# Designing a minibinder against the Lactococcus arginine repressor

The target is the arginine repressor from Lactococcus.

Target sequence: MKRDKRLEIIKEIVTNNKISTQEELQSLLLERGVEVTQATLSRDIRKLNIIKKRDKGESFYSFLTSGNSKINSDLQLYFYNFVISAKSVGALVVIRTKLGEADVLANALDDERDSRTDILGTIAGADTLLVICASEKAANILTAEIKYILLG

Starting binder sequence: SIVETFASLVKPLIDEEELEAFEVYLSMNLENQDESEYDNKSEAQLKKIAEEYLADFREMMAQ

This is the structural model for those sequences.
């Protein structure tokens, strides 16, 4: 089943039911012939801006409304919009970007460097950002972070 | 934390270089979940869930 159809079904279920757990949501999806892992469902919930709301001592899934404060990181949304792919090779991460956006992403990562000693530097081209990490482990961690953002 | 629990449960299946990246993946994936959702699950149930997360992580990293 395509992701778009699955997301529409999740929206319908959350709209029409008071759901307390991710396992309950998974079960309701299965009743509709949609088989999904907990990992996939977690990403779908995040994509749809579904949160757990507490009301009168009850906890249930609900949509984040336009009246609520933005919760997601602006940096993550920025990466999602401009990064095409990421791959590590040794201690290097090769990030492909939309044309003309690599230097903007390099600047965004500079704020992360102050809190992360594992990023040594970056080199930006027109559509490629090379991140030089302190170790292969560091490159793997950064790649996982970026790939996760891209899936959302 | 549930991240540490899931990582510990799959530790025999994962090498050291992969482990920290997997823990970061878990932290991001579980950010909006209530950890109390896992309070009543057996170790076997938690291990099955952790293995599903590991498989998803490996698929993501292989792209």
């Amino acid at each position: 089943m395509k992701r778009d159809k699955r997301l529409e079904i999740i929206k319908e279920i959350v709209t029409n039911n008071k759901i307390s757990t991710q396992e309950e949501l998974q079960s309701l999806l299965l009743e509709r012939g949609v088989e999904v892992t907990q990992a996939t469902l977690s990403r779908d919930i995040r994509k749809l801006n579904i949160i757990k709301k507490r009301d009168k001592g009850e906890s249930f899934y609900s949509f984040l409304t336009s009246g609520n404060s933005k919760i997601n990181s602006d940096l993550q949304l920025y990466f999602y919009n401009f990064v095409i792919s990421a791959k590590s090779v040794g201690a290097l991460v090769v990030i492909r970007t939309k044309l003309g956006e690599a230097d903007v992403l390099a600047n965004a990562l500079d704020d992360e460097r102050d809190s992360r000693t594992d990023i040594l530097g970056t080199i930006a081209g027109a559509d490629t950002l090379l991140v030089i990490c302190a170790s292969e482990k560091a490159a793997n961690i950064l790649t996982a972070e970026i790939k996760y953002i891209l899936l959302g | 934390s549930i991240v540490e629990t899931f990582a510990s449960l799959v530790k025999p299946l994962i090498d050291e270089e992969e482990l920290e990246a997997f823990e970061v993946y878990l932290s991001m994936n579980l950010e909006n979940q209530d950890e109390s959702e896992y309070d009543n699950k057996s170790e076997a149930q938690l291990k099955k869930i952790a293995e599903e997360y590991l498989a998803d992580f490996r698929e993501m990293m292989a792209q």

Every structure here is a computed model, and every verdict on binding is a prediction drawn from it rather than a measurement.

## 1. Asn29 to Ala

Binder Asn29, in helix 2, hydrogen-bonds to target Ser42 and rests against target Tyr148. Set against the starting design, the Ala29 mutant is predicted to be a stronger binder, and it becomes the best design so far.

Alanine keeps the Tyr148 contact and bonds to Ser42 through its backbone. Nearby, binder Asp34 gains a salt bridge to target Lys52 and binder Asn32 a backbone hydrogen bond to target Tyr61, while binder Gln33 loses its bond to Ser42. Alanine suits a helix better than asparagine does, which may contribute to the gain.

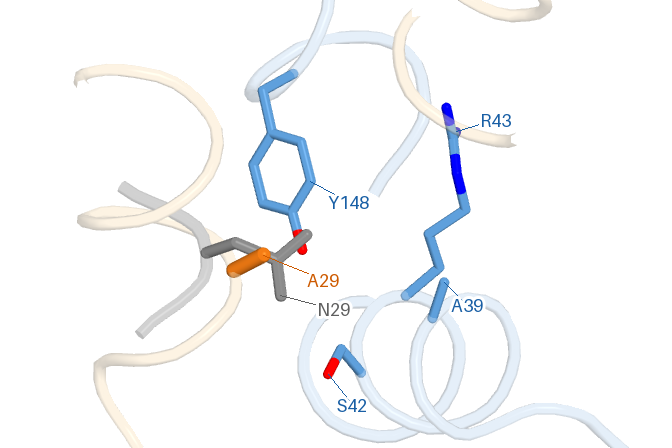
Asn29 to Ala, with the old side chain in gray, the new one in orange, and target Ala39, Ser42, Arg43 and Tyr148 in blue. Throughout, dashed lines are the polar contacts of just the one model drawn; the discussion ignores those that don't recur across predictions.

## 2. Ala29 to Val

Valine now replaces the alanine that contacts target Ser42 and Tyr148. This mutant's affinity is estimated to be lower than that of the best design so far, so alanine stays.

Valine still meets Tyr148, but the backbone bond to Ser42 disappears, as does the one from binder Asn32 to target Tyr61. A side chain that branches next to the backbone probably sits awkwardly in this helix.

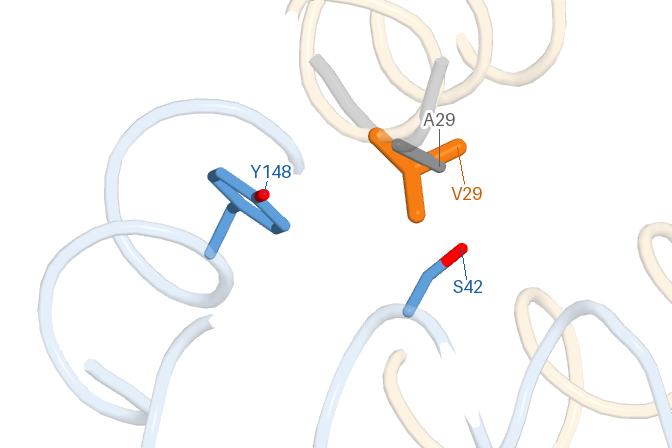
Ala29 to Val, beside target Ser42 and Tyr148.

## 3. Glu18 to Tyr

Binder Glu18, in helix 2, has no lasting contact with the target. The prediction for Glu18 to Tyr: a far better binder. The replacement is carried forward.

Tyrosine lies against target Asn140. Its broad ring probably extends the interface by covering a part of the target helix that glutamate leaves exposed.

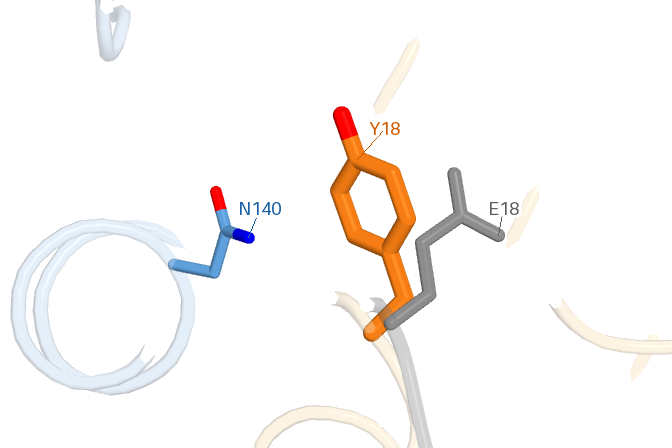
Glu18 to Tyr, beside target Asn140.

## 4. Asp56 to Asn

Binder Asp56, in helix 4, touches target Ala39 and forms a salt bridge with target Arg43. For the Asn56 mutant, the computed strength of binding is about unchanged, and aspartate stays.

The neutral amide finds no stable partner, and the binder shifts. Several hydrogen bonds go, while the backbone of binder Met28 gains one to target Tyr148. The Arg43 salt bridge therefore seems dispensable.

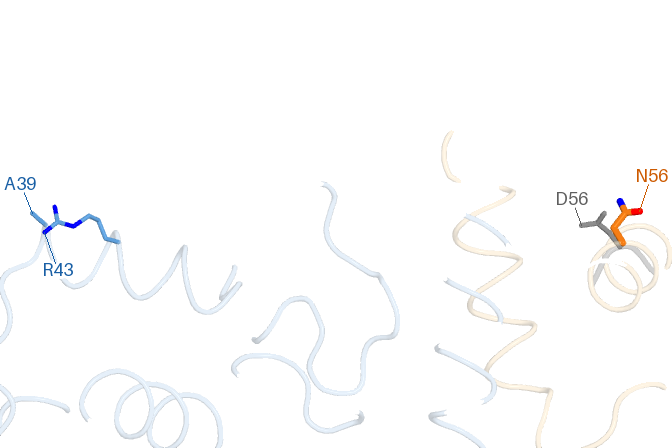
Asp56 to Asn, with target Ala39 and Arg43.

## 5. Asn32 to Phe

Binder Asn32, in a loop, hydrogen-bonds to the backbone of target Lys52 and, through its own backbone, to target Tyr61. With Phe32 in place, the target is predicted to be engaged about as well as by the best design so far. Asparagine is retained.

Phenylalanine keeps the Tyr61 bond and trades the Lys52 bond for contact with target Ile51. The polar loss and the hydrophobic gain may roughly cancel.

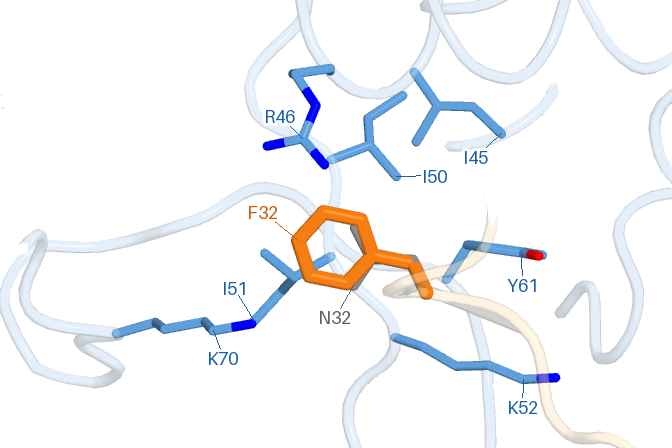
Asn32 to Phe, among target residues including Ile51, Lys52 and Tyr61.

## 6. Met61 to Trp

Binder Met61, in helix 4, sits against target Thr143 and Ala144. Compared with the best design so far, the Trp61 mutant is a weaker binder in the model and is set aside.

Tryptophan keeps both contacts and also reaches target Asn140. However, binder Glu16 loses its salt bridge to target Lys137, and binder Ala21 loses contact with target Ile141. The rigid ring probably disturbs the seating of helix 2 where flexible methionine does not.

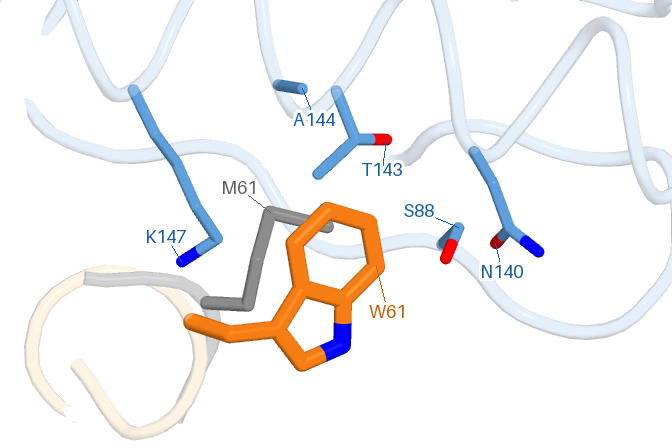
Met61 to Trp, with target residues including Asn140, Thr143 and Ala144.

## 7. Glu20 to Leu

Binder Glu20, in helix 2, leans on target Ile141. The Leu20 mutant's estimated affinity falls below that of the best design so far, so glutamate remains.

Leucine touches the same isoleucine, and the contacts do not explain the loss. One possibility is that a negative charge is useful near target Lys137, even without a salt bridge.

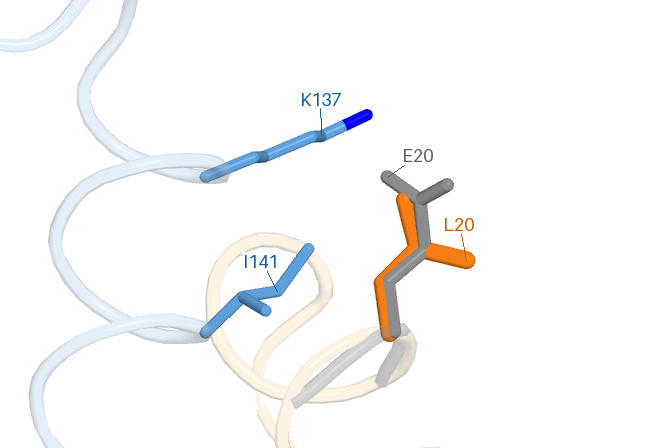
Glu20 to Leu, beside target Lys137 and Ile141.

## 8. Met28 to Tyr

Binder Met28, in helix 2, fits against target Glu145 and Tyr148. The computed verdict on Met28 to Tyr: a far worse binder. Methionine stays.

Tyrosine keeps both neighbors and adds a hydrogen bond to Glu145, so the contacts alone give no reason for the drop. The site may need a slim, adaptable chain, and an extra hydrogen bond need not repay the cost of fitting a stiff ring.

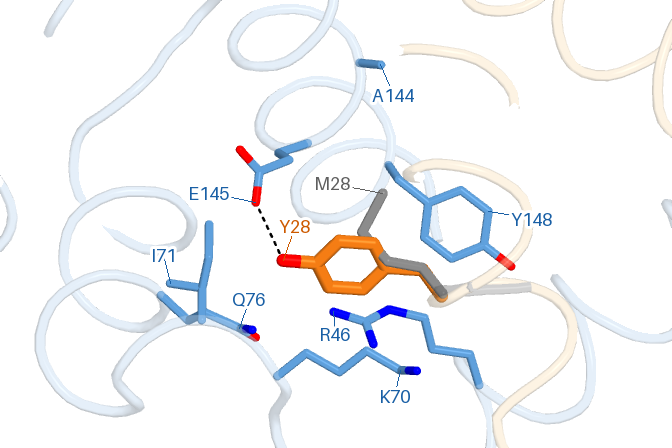
Met28 to Tyr, among target residues including Arg46, Glu145 and Tyr148.

## 9. Tyr53 to Leu

Binder Tyr53, in helix 4, contacts target Gln38 and Ala39 and hydrogen-bonds to the Gln38 backbone and to target Ser42. For the Leu53 mutant, the predicted strength of binding grows, and the replacement is kept.

Leucine makes no consistent contact with the target, and the binder changes position. Hydrogen bonds to target Gln22, Ser42 and Tyr61 are lost, while the backbone of binder Met28 gains one to target Tyr148. Much the same exchange accompanies Asp56 to Asn without benefit, so it cannot by itself explain the gain. Leucine may simply suit the binder's own helix better.

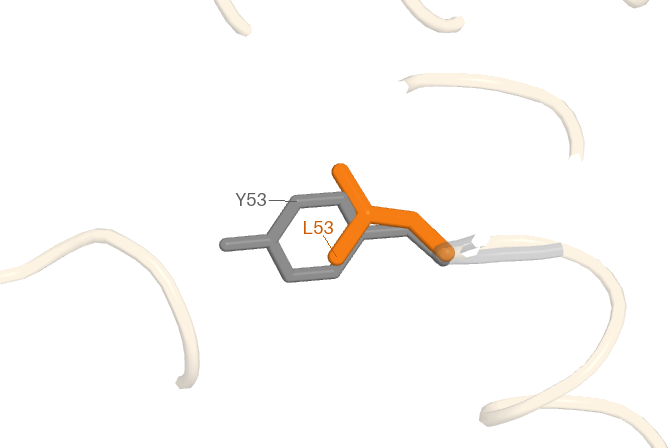
Tyr53 to Leu, with the old binder laid onto the new pose and no target residue near enough to draw.

## 10. Ala21 to Glu

Binder Ala21, in helix 2, nestles against target Asn140 and Ile141. With Glu21 in place, the target is expected to be engaged far worse than by the best design so far, and alanine is retained.

The mutant cannot be placed reliably on the target, so its contacts are unknown. A long, charged side chain probably finds no room where the two helices come close.

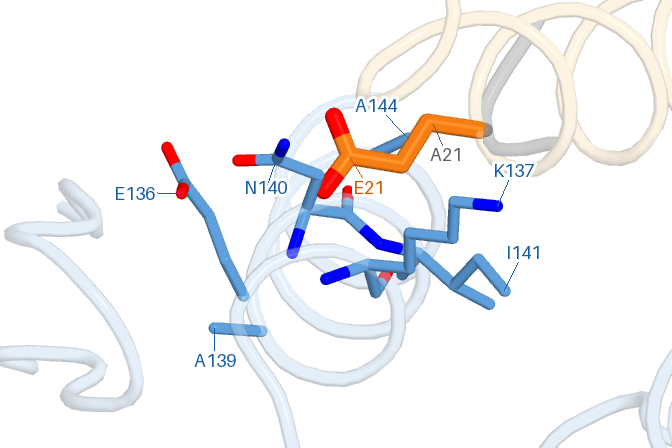
Ala21 to Glu, laid onto the earlier design's pose, with target residues including Asn140, Ile141 and Ala144.

## 11. Glu17 to Leu

Binder Glu17, in helix 2, touches the similarly charged target Glu136 and makes a backbone hydrogen bond to target Asn140. Set against the best design so far, the Leu17 mutant is predicted to be an equivalent binder and is not adopted.

Leucine keeps the backbone bond and touches target Glu136 and Lys137 in a shifted pose, where the backbone of binder Gln63 bonds to target Lys147. Removing the charge brings no clear benefit, which suggests that the repulsion costs little.

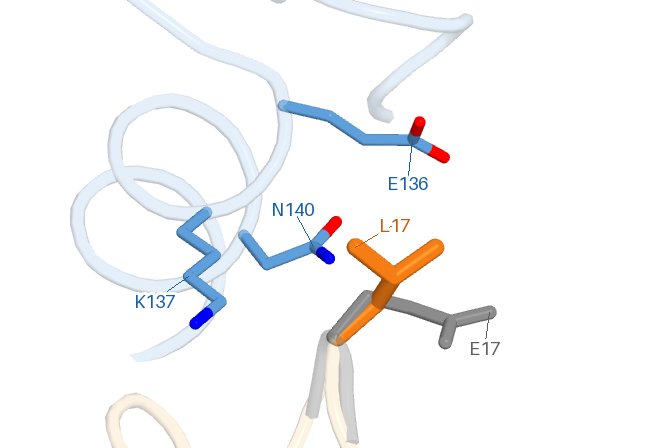
Glu17 to Leu, with the old binder laid onto the new pose beside target Glu136, Lys137 and Asn140.

## 12. Glu20 to Phe

Binder Glu20, still against target Ile141, is exchanged for phenylalanine. The mutant's affinity is estimated to be far lower than that of the best design so far, and glutamate stays.

The binder moves, and the ring touches target Lys137 as well as Ile141. Both hydrophobic replacements here fare worse, consistent with a preference for the acid, and the ring's bulk may add a further cost.

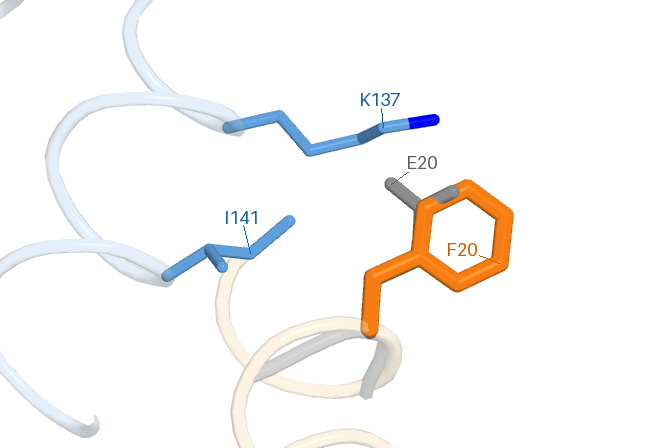
Glu20 to Phe, with the old binder laid onto the new pose beside target Lys137 and Ile141.

## 13. Ala21 to Ser

Serine adds a hydroxyl to binder Ala21, which faces target Asn140 and Ile141. The prediction for Ala21 to Ser: no real change in binding. Alanine is kept.

Serine holds both contacts. Elsewhere, binder Met28 and Glu31 reach target Ser69 and Ser66 respectively, while binder Glu16 loses its salt bridge. Taken with the glutamate mutant, this suggests that position 21 accepts some polarity if the side chain stays small.

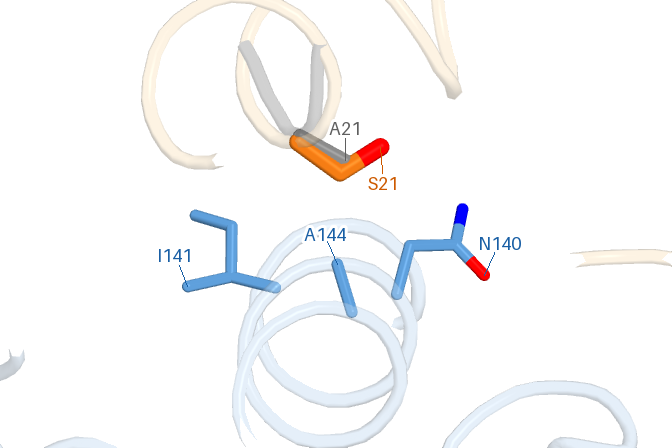
Ala21 to Ser, with the old binder laid onto the new pose beside target Asn140, Ile141 and Ala144.

## 14. Ala29 to Lys

In the current pose, binder Ala29 only grazes target Tyr148. For the Lys29 mutant, the modeled strength of binding grows, and lysine is carried forward.

Lysine lies against Tyr148 and forms a salt bridge with target Asp55. The binder shifts, and its Glu31 hydrogen-bonds to target Ser66 and the backbone of target Gly67. Lysine probably helps by offering a hydrocarbon stem to the ring and a positive tip to the acid. Like alanine, it also favors a helix more than asparagine or valine does.

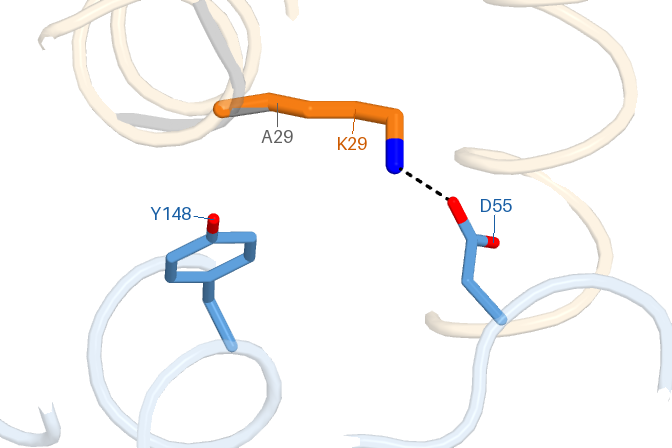
Ala29 to Lys, with the old binder laid onto the new pose beside target Asp55 and Tyr148.

## 15. Tyr18 to Gly

Binder Tyr18 rests on target Asn140. With Gly18 in place, the target is predicted to be engaged far worse than by the best design so far, so tyrosine stays.

Glycine hardly reaches Asn140, which supports the idea that the ring's coverage matters. Its flexible backbone may also loosen helix 2.

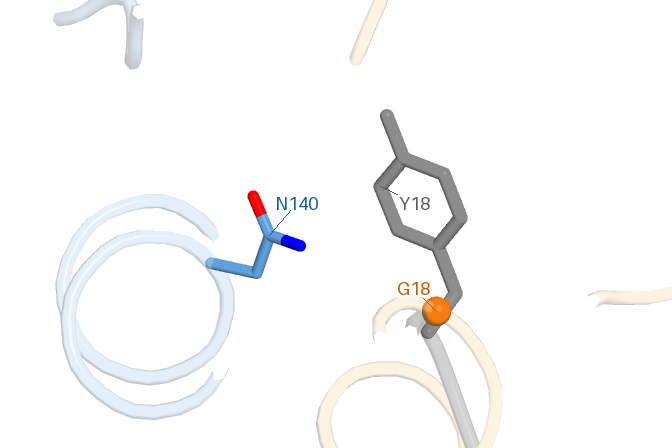
Tyr18 to Gly, beside target Asn140.

## 16. Asn32 to Asp

Binder Asn32 now only brushes target Thr15 and Phe63. Next to the best design so far, the Asp32 mutant is computed to be an equivalent binder, and asparagine remains.

Aspartate makes just a glancing contact with target Lys53. Since phenylalanine also makes little difference here, this loop side chain seems to contribute little.

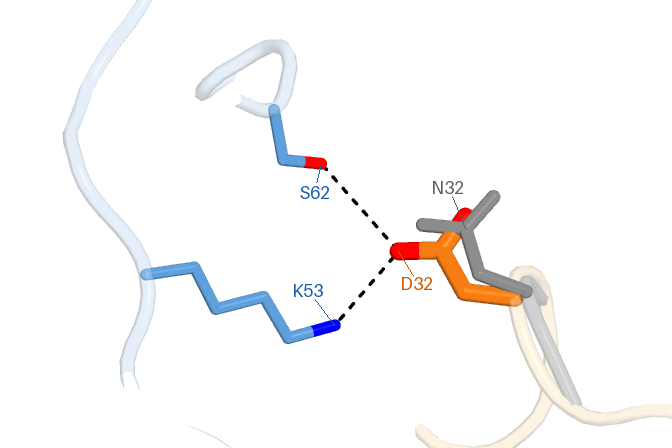
Asn32 to Asp, with the old binder laid onto the new pose beside target Lys53 and Ser62.

## 17. Glu17 to Tyr

Binder Glu17 still touches target Glu136 and bonds through its backbone to target Asn140. The Tyr17 mutant's estimated affinity is far below that of the best design so far, so glutamate is retained.

Tyrosine makes the same contacts as leucine does at this position. However, binder Glu16 loses its salt bridge to target Lys137, and binder Glu31 lets go of target Ser66. Because leucine is tolerated, albeit in an earlier design, the ring's bulk is a likelier cause than the missing charge.

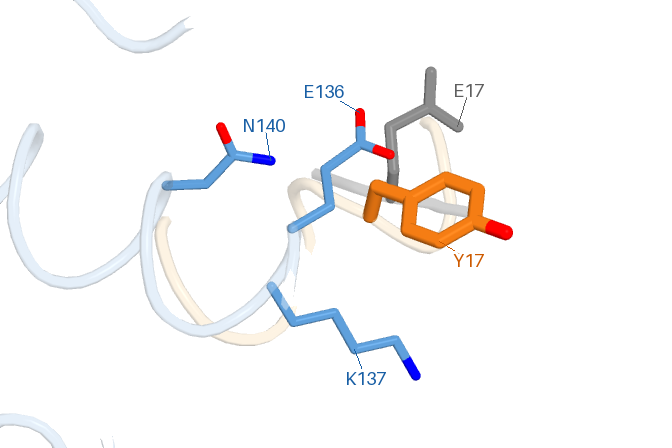
Glu17 to Tyr, beside target Glu136, Lys137 and Asn140.

## What this target wants from a binder

The best design overall is mutant 14: SIVETFASLVKPLIDEEYLEAFEVYLSMKLENQDESEYDNKSEAQLKKIAEELLADFREMMAQ

It differs from the start by Glu18 to Tyr, Asn29 to Lys and Tyr53 to Leu, and is predicted to bind far better.

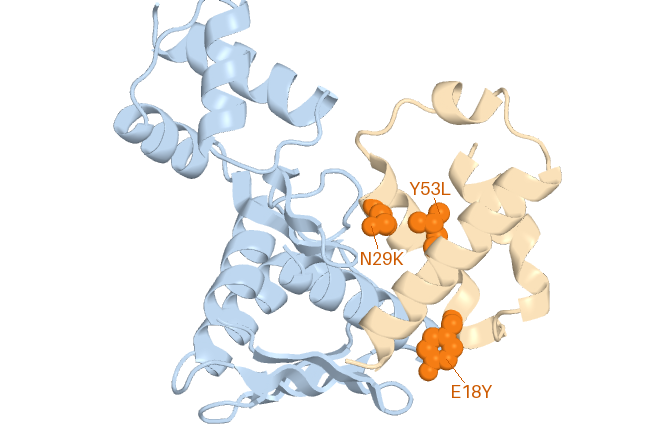
The final complex, with the target in pale blue, the binder in pale orange and the side chains that differ from the start as orange spheres.

The predictions favor a binder whose helices 2 and 4 cover the target's helical surface from Glu136 to Leu151. In helix 2, they favor tyrosine at position 18 against target Asn140, glutamate at 20 beside target Ile141, and a small residue, alanine or serine, at 21. Further along, they prefer methionine at 28 against target Glu145 and Tyr148, and lysine at 29 reaching both Tyr148 and target Asp55. Binder Glu16, Val24, Tyr25, Ser27 and Glu31 add modeled contacts, though no replacement tests them.

In helix 4, binder Met60, also untested, lies against target Ala144, Lys147, Tyr148 and Leu151, while flexible Met61 covers target Thr143 and Ala144. Leucine is favored over tyrosine at binder position 53 despite having no lasting target contact, and positions 32 and 56 tolerate the replacements tried.

The predictions argue against tyrosine at binder positions 17 and 28, tryptophan at 61, leucine or phenylalanine at 20, glutamate at 21, valine at 29 and glycine at 18. Of the positions given a new aromatic ring, only 18, which starts without a steady contact, is predicted to benefit.